# Nanobody design against an Acidianus HTH domain-containing protein

Target, the HTH domain-containing protein: MRSVEKKVKFPDGREVDVFTIFKFVYGLSDSELEILKLLISTKGKLSAEDIASSLNISRNTVTKPINLLLSKGLVLRDKEKGKANGRPRLIYFATPDIYSKMLTDLQSIVNDSLKEISKIRKNT

Starting nanobody (both chains numbered sequentially): QVQLQESGGGLVQAGGSLRLSCAASGSITDSDPAGWYRQAPGKQREFVAISQYDQKFYAGSVKGRFTISRDNAKNTVYLQMNSLEPEDTAVYYCNVLIDDRFYWGQGTQVTVSA

Structure prediction before any mutation:
Amino acid sequence: MRSVEKKVKFPDGREVDVFTIFKFVYGLSDSELEILKLLISTKGKLSAEDIASSLNISRNTVTKPINLLLSKGLVLRDKEKGKANGRPRLIYFATPDIYSKMLTDLQSIVNDSLKEISKIRKNT
Amino acid sequence: QVQLQESGGGLVQAGGSLRLSCAASGSITDSDPAGWYRQAPGKQREFVAISQYDQKFYAGSVKGRFTISRDNAKNTVYLQMNSLEPEDTAVYYCNVLIDDRFYWGQGTQVTVSA
């Protein structure tokens, strides 16, 4: 079942997927955003292979985007027990309460932006 | 069921330091995400920090001043808060995600006076 798209209306009348705003906030590529959206929509944990299969891209192209998302605290990892050769594979999931993190980060950027614009206005 | 109890809050002057502790009644491991959130009166709960394995992430407003850490032998999560500012005044809550369930503490008050 397709999820309902959530859009934000910009002053020029464009309607933009709300997650595209967070592409800017976090400096994400399109592929990184798509992985993040997949993990947010998934209630379970996915391996790199699962992510690649779900997005119909190669396993090799998901490693860098996953690592970026990890480095920004948007995605976390765990070890899946009992896989072949005794080596646990890594599984990934969206940071718990990810929406709280997203709201906090966006509010901080808006507040800082308003302060800076106010300084510029006062000096003109 | 796991119970979390925060401690270490109090009144401190701006520029001061506090160390918060969060004791868990059950076992926590490095794979269990553990975090801190805070809520000022009339505001929504705000992310502060989260830790899993060797990774630690912070809200921009506290990065460089706050440090999350954990001692799994004591089932305890810590938040070291340095260079405190009046804007840091809030009730601080810890949480841990164990087996896809969130557990929250009752909170500890931190008040930073000018």

All structures and binding outcomes here were computed, not measured.

## Round 1: Q55L

Binder Q55, in CDR2, grazed target L70 and S71. Scoring placed Q55L below the starting design in predicted binding. The variant had no reliable pose, so contacts could not explain the loss.

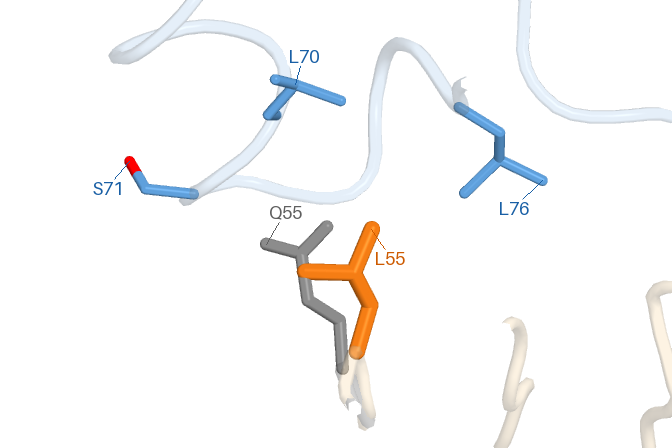
Q55L laid onto the earlier pose, with the old side chain gray, the new one orange and target L70, S71 and L76 blue. Dashes in these pictures mark polar contacts in a single prediction; some don't hold up in repeat predictions, and the text doesn't count them.

## Round 2: Q52H, D100G and F102E

Binder Q52 (CDR2) lay against target L76 and hydrogen-bonded to the R77 backbone. In CDR3, D100 brushed target K45 and F102 rested on target P96. The trio was flagged as a possible affinity gain and became the current lead.

H52 kept both contacts and added target F93, perhaps through its flat ring. G100 had no steady partner, and E102 only skimmed target P96 and D97. No single mutation could be credited.

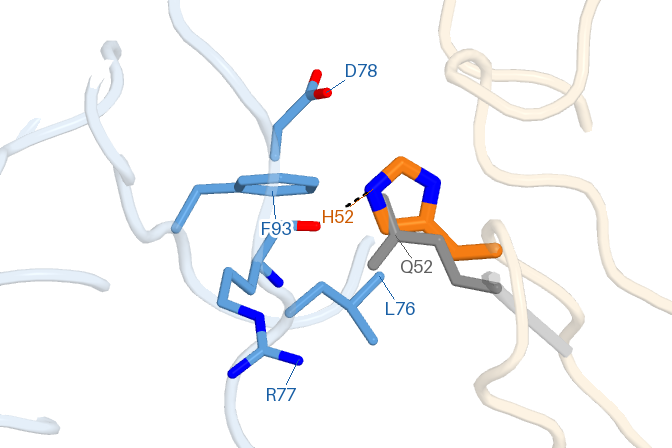
Q52H with target L76, R77, D78 and F93.

## Round 3: D32Q and F57M

Binder D32 (CDR1) lightly touched target K81, while F57 (CDR2) covered target S71, K72 and G73. The predicted outcome was a large loss of binding. No dependable pose emerged. Flexible methionine may have replaced the ring poorly, but D32Q could also have been responsible.

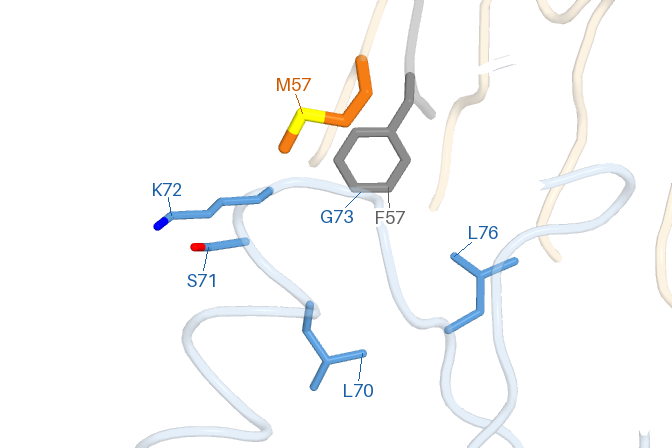
F57M with target L70, S71, K72, G73 and L76.

## Round 4: H52N

Binder H52 contacted target L76, F93 and the R77 backbone. Scoring put H52N far below the current lead in predicted binding. Asparagine retained L76 and the hydrogen bond but lost F93, and binder L97 left target P96. The smaller side chain probably loosened the hydrophobic packing in this design.

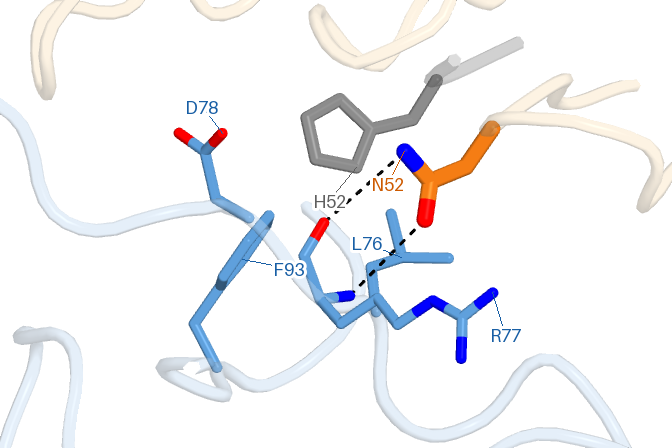
H52N with target L76, R77, D78 and F93.

## Round 5: E102Q

Binder E102 sat at the fringe of target P96 and D97. E102Q was flagged as a possible affinity gain and was carried forward. The contacts stayed equally faint, so the likely benefit was the removal of a negative charge near the target's acidic D97.

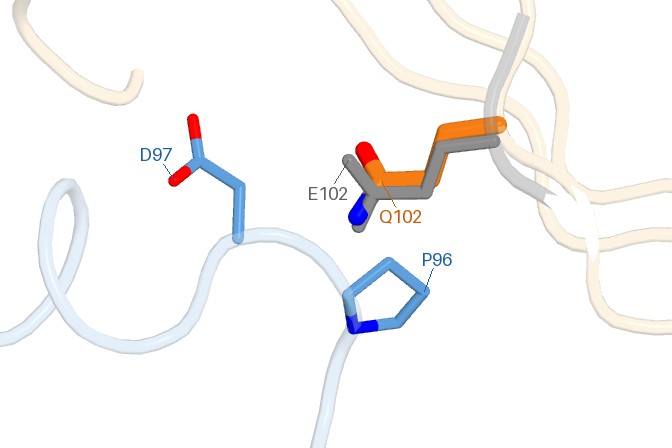
E102Q with target P96 and D97.

## Round 6: H52N

In the updated lead, binder H52 still touched target L76, F93 and the R77 backbone. The modelled outcome of H52N was a large loss of binding. N52 kept only L76. New backbone hydrogen bonds to target S100 and L70 apparently did not compensate.

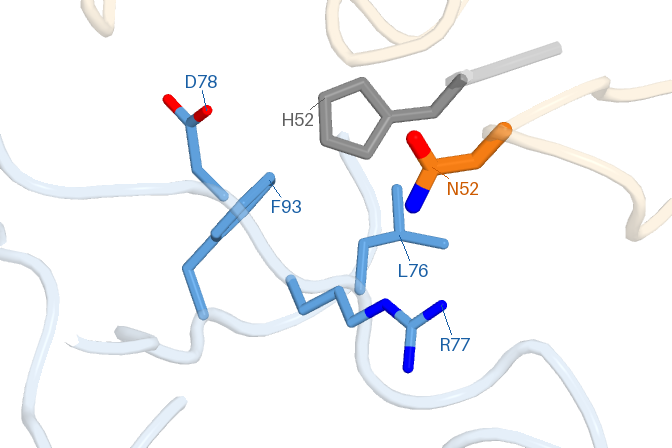
H52N with target L76, R77, D78 and F93.

## Round 7: Y53N and F57Y

Binder Y53 (CDR2) leaned on and hydrogen-bonded to target D78, and F57 covered target S71 to G73. Scoring placed the pair about level with the current lead in predicted binding, and it was not kept.

N53 hydrogen-bonded to target D78 and the R77 backbone. Y57 contacted target L70, K72, G73 and L76 and bonded to the L70 backbone. Both changes may have been tolerated, or their effects may have cancelled.

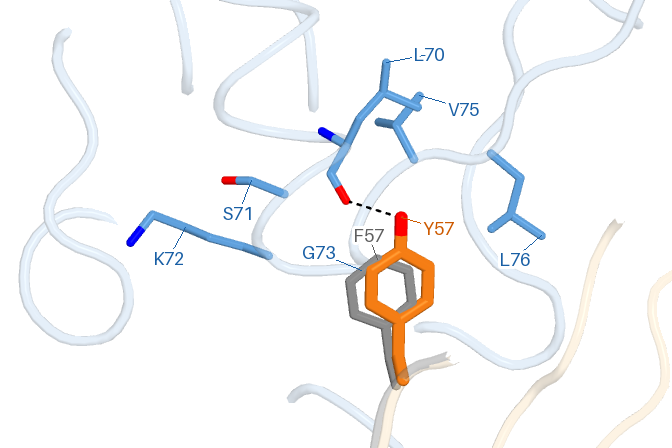
F57Y with target L70, S71, K72, G73, V75 and L76.

## Round 8: I50Q and F57L

Binder I50 (CDR2) rested against target P96, and F57 against target S71 to G73. The pair was flagged as a possible large affinity loss. The model found no trustworthy pose. A polar amide beside proline, the missing aromatic ring, or both could have been the cause.

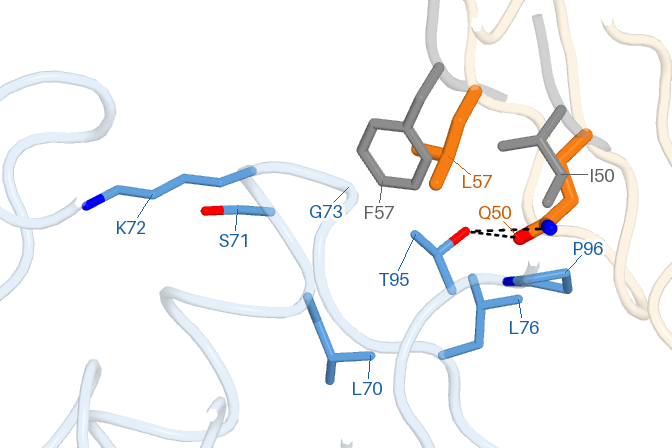
F57L and I50Q with target L70 to G73, L76, T95 and P96.

## Round 9: I50M and N95L

Binder I50 pressed against target P96, which binder N95 (CDR3) only grazed. The predicted outcome was a large loss of binding. Both new side chains contacted P96, and binder D99 gained a salt bridge to target K81, but binder P33 lost P96 and Y53 lost its packing against target D78. The new shapes may have displaced their neighbours.

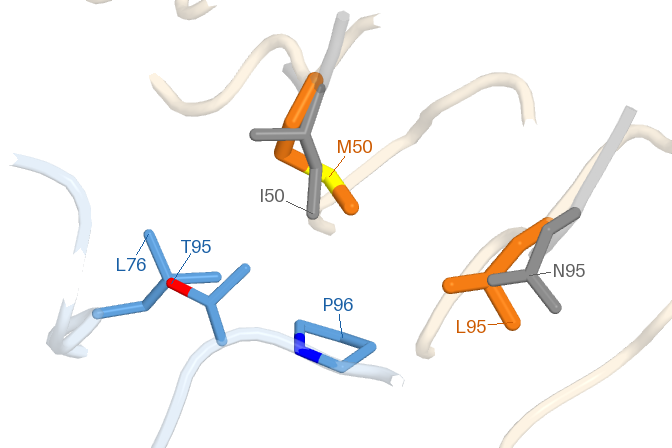
I50M and N95L with target L76, T95 and P96.

## Round 10: N95M and L97V

Binder N95 skimmed target P96, and binder L97 (CDR3) lay against target F93 and P96. Scoring placed the pair above the current lead in predicted binding, and it became the new lead.

M95 settled against P96, while V97 kept P96 but gave up F93. Binder F47, I50 and Q55 gained contacts with target S100, T95 and L76, respectively. Shortening one side chain may have made room for the other, though neither was tested alone.

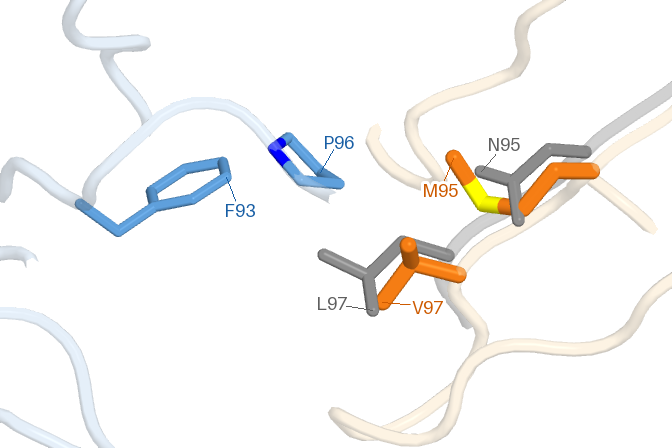
L97V and N95M with target F93 and P96.

## Round 11: H52A

Binder H52 spanned target L76 and F93 and bonded to the R77 backbone. H52A was flagged as a possible affinity loss. Alanine retained only L76, which binder P33 no longer touched. A methyl group cannot hydrogen-bond and probably left the site underfilled.

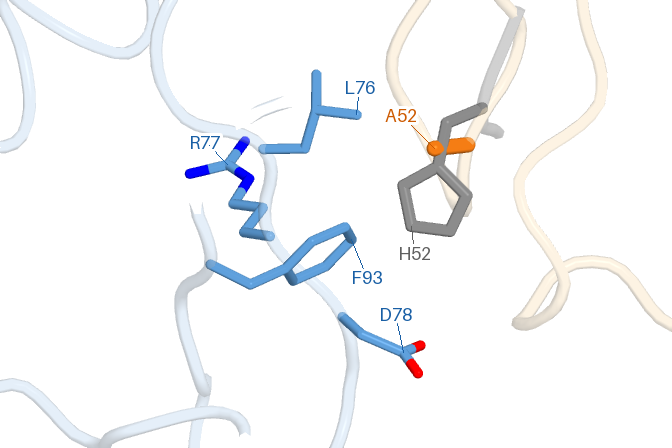
H52A with target L76, R77, D78 and F93.

## Round 12: Q55F and Q102K

Binder Q55 now lay against target L76 and hydrogen-bonded to the R77 backbone, while Q102 brushed target P96 and D97. The computed outcome was a large loss of binding. K102 formed a salt bridge with D97, but F55 only grazed R77, and binder H52 lost its bond there too. Losing both backbone bonds may have outweighed the charge pair.

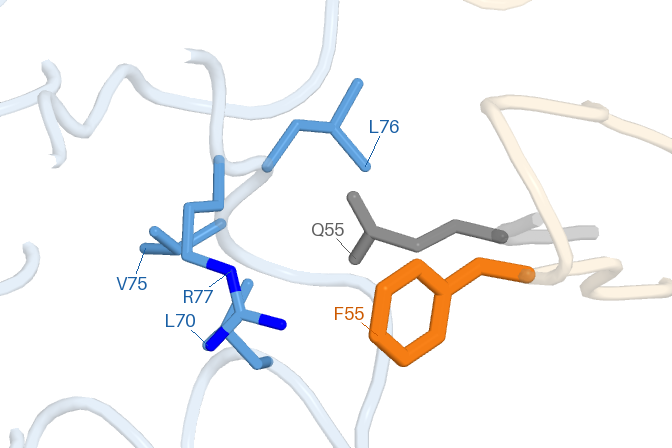
Q55F with target L70, V75, L76 and R77.

## Round 13: Q55Y

Binder Q55 contacted target L76 and the R77 backbone. Scoring put Q55Y far below the current lead in predicted binding. Tyrosine made neither contact and lay against target S71 instead. Together with the leucine and phenylalanine variants, this suggested that the position suited a flexible polar amide better than a greasy or aromatic group.

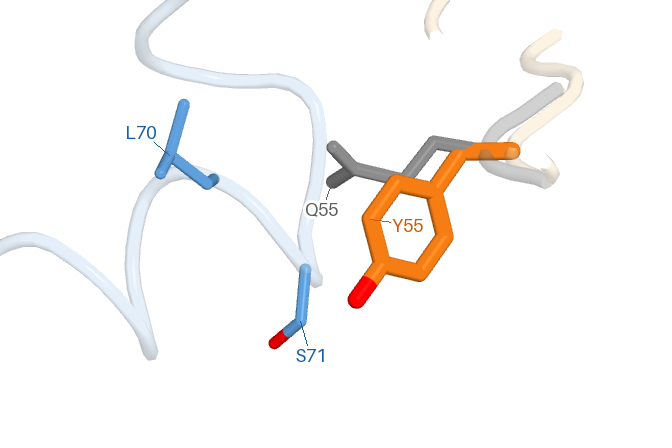
Q55Y with target L70 and S71, the old binder laid onto the new pose.

## Round 14: I50A, Y53F and F57L

Binder I50 touched target T95 and P96, Y53 hydrogen-bonded to target D78, and F57 covered target S71 to G73. The trio was flagged as a possible large affinity loss. No reliable pose remained. Hydrophobic bulk, a hydroxyl and an aromatic ring were removed at once, so their effects could not be separated.

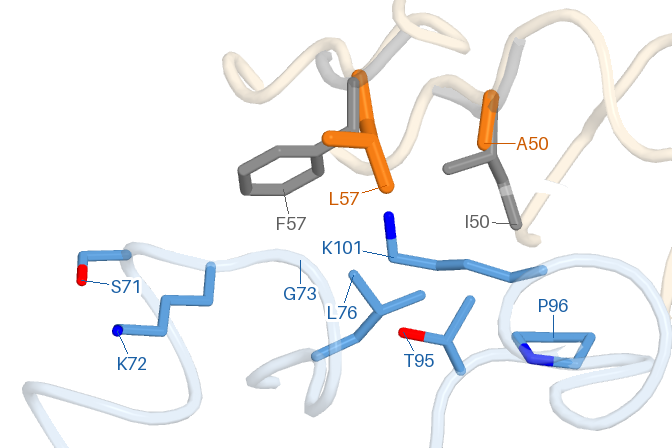
F57L and I50A laid onto the earlier pose, with target S71 to G73, L76, T95, P96 and K101.

## Round 15: S31D and H52N

Binder S31 (CDR1) brushed target D78, and H52 contacted target L76, F93 and the R77 backbone. The predicted outcome was a gain in binding, and the pair became the current lead.

The pose shifted, and D31 formed a salt bridge with target K79. N52 kept L76 and the R77 bond but lost F93, while binder D32 came near the like-charged target D78. H52N alone had twice fared much worse in earlier leads, so the salt bridge and shifted pose may have made asparagine acceptable. S31D was never tested alone.

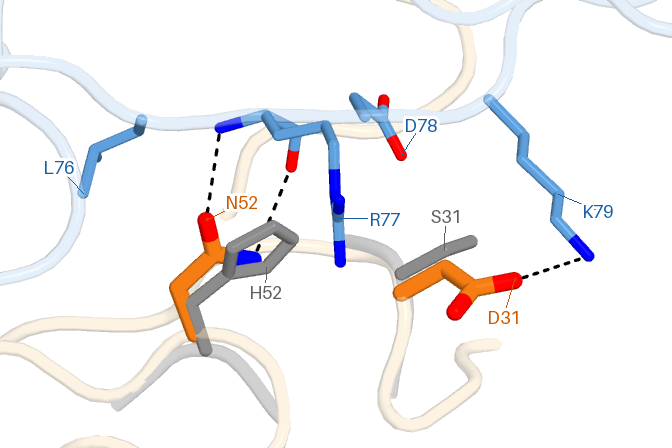
H52N and S31D with target L76 to K79, the old binder laid onto the new pose.

## Round 16: F57Q and G100N

Binder F57 covered target S71 to G73, and binder G100 made a backbone hydrogen bond to target D78. Scoring placed the pair far below the current lead in predicted binding.

Q57 touched target K72 and G73 and bonded to the S71 backbone. N100 contacted target K45 and I91 instead of D78. Binder P33 lost target F93, and Y53 and D99 lost hydrogen bonds. Removing either the ring or glycine's flexibility could have unsettled the loops.

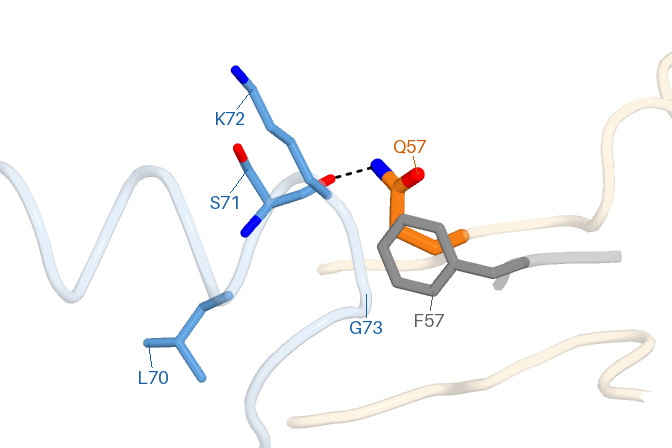
F57Q with target L70, S71, K72 and G73.

## The final design

The best design came from round 15 and carried S31D, Q52N, N95M, L97V, D100G and F102Q relative to the start. Its predicted binding was far better than the starting nanobody's, with a confidently modelled interface.

Final sequence: QVQLQESGGGLVQAGGSLRLSCAASGSITDDDPAGWYRQAPGKQREFVAISNYDQKFYAGSVKGRFTISRDNAKNTVYLQMNSLEPEDTAVYYCMVVIDGRQYWGQGTQVTVSA

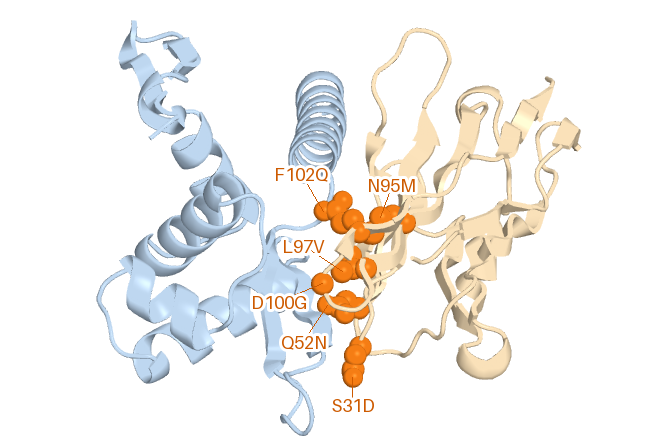
The final complex, with the target pale blue, the binder pale orange and the side chains changed from the start as orange spheres.

## What the target wants

The predictions favored hydrophobic cover over target L76, F93 and P96, supplied by binder P33, I50, M95 and V97. They also favored an aromatic ring at binder 57 over target S71 to G73. Every variant that removed this ring or replaced I50 fared much worse, although always alongside other mutations.

Along target R77 to K81, the predictions favored polar partners: a hydrogen-bonding side chain at binder 52, Y53, an acidic D31 facing target K79, and backbone bonds from binder D99 and G100. Histidine was preferred to asparagine at 52 when that position changed alone, and asparagine succeeded only alongside D31. In the framework, binder R45 paired with target D97, Y37 contacted target P96 and D97, and F47 lay against target S100 and K101.

The predictions argued against an acid at binder 102, alanine at 52, and leucine or aromatics in place of Q55. They favored new contacts that fitted with their neighbours, since an added salt bridge or hydrogen bond often accompanied a worse design.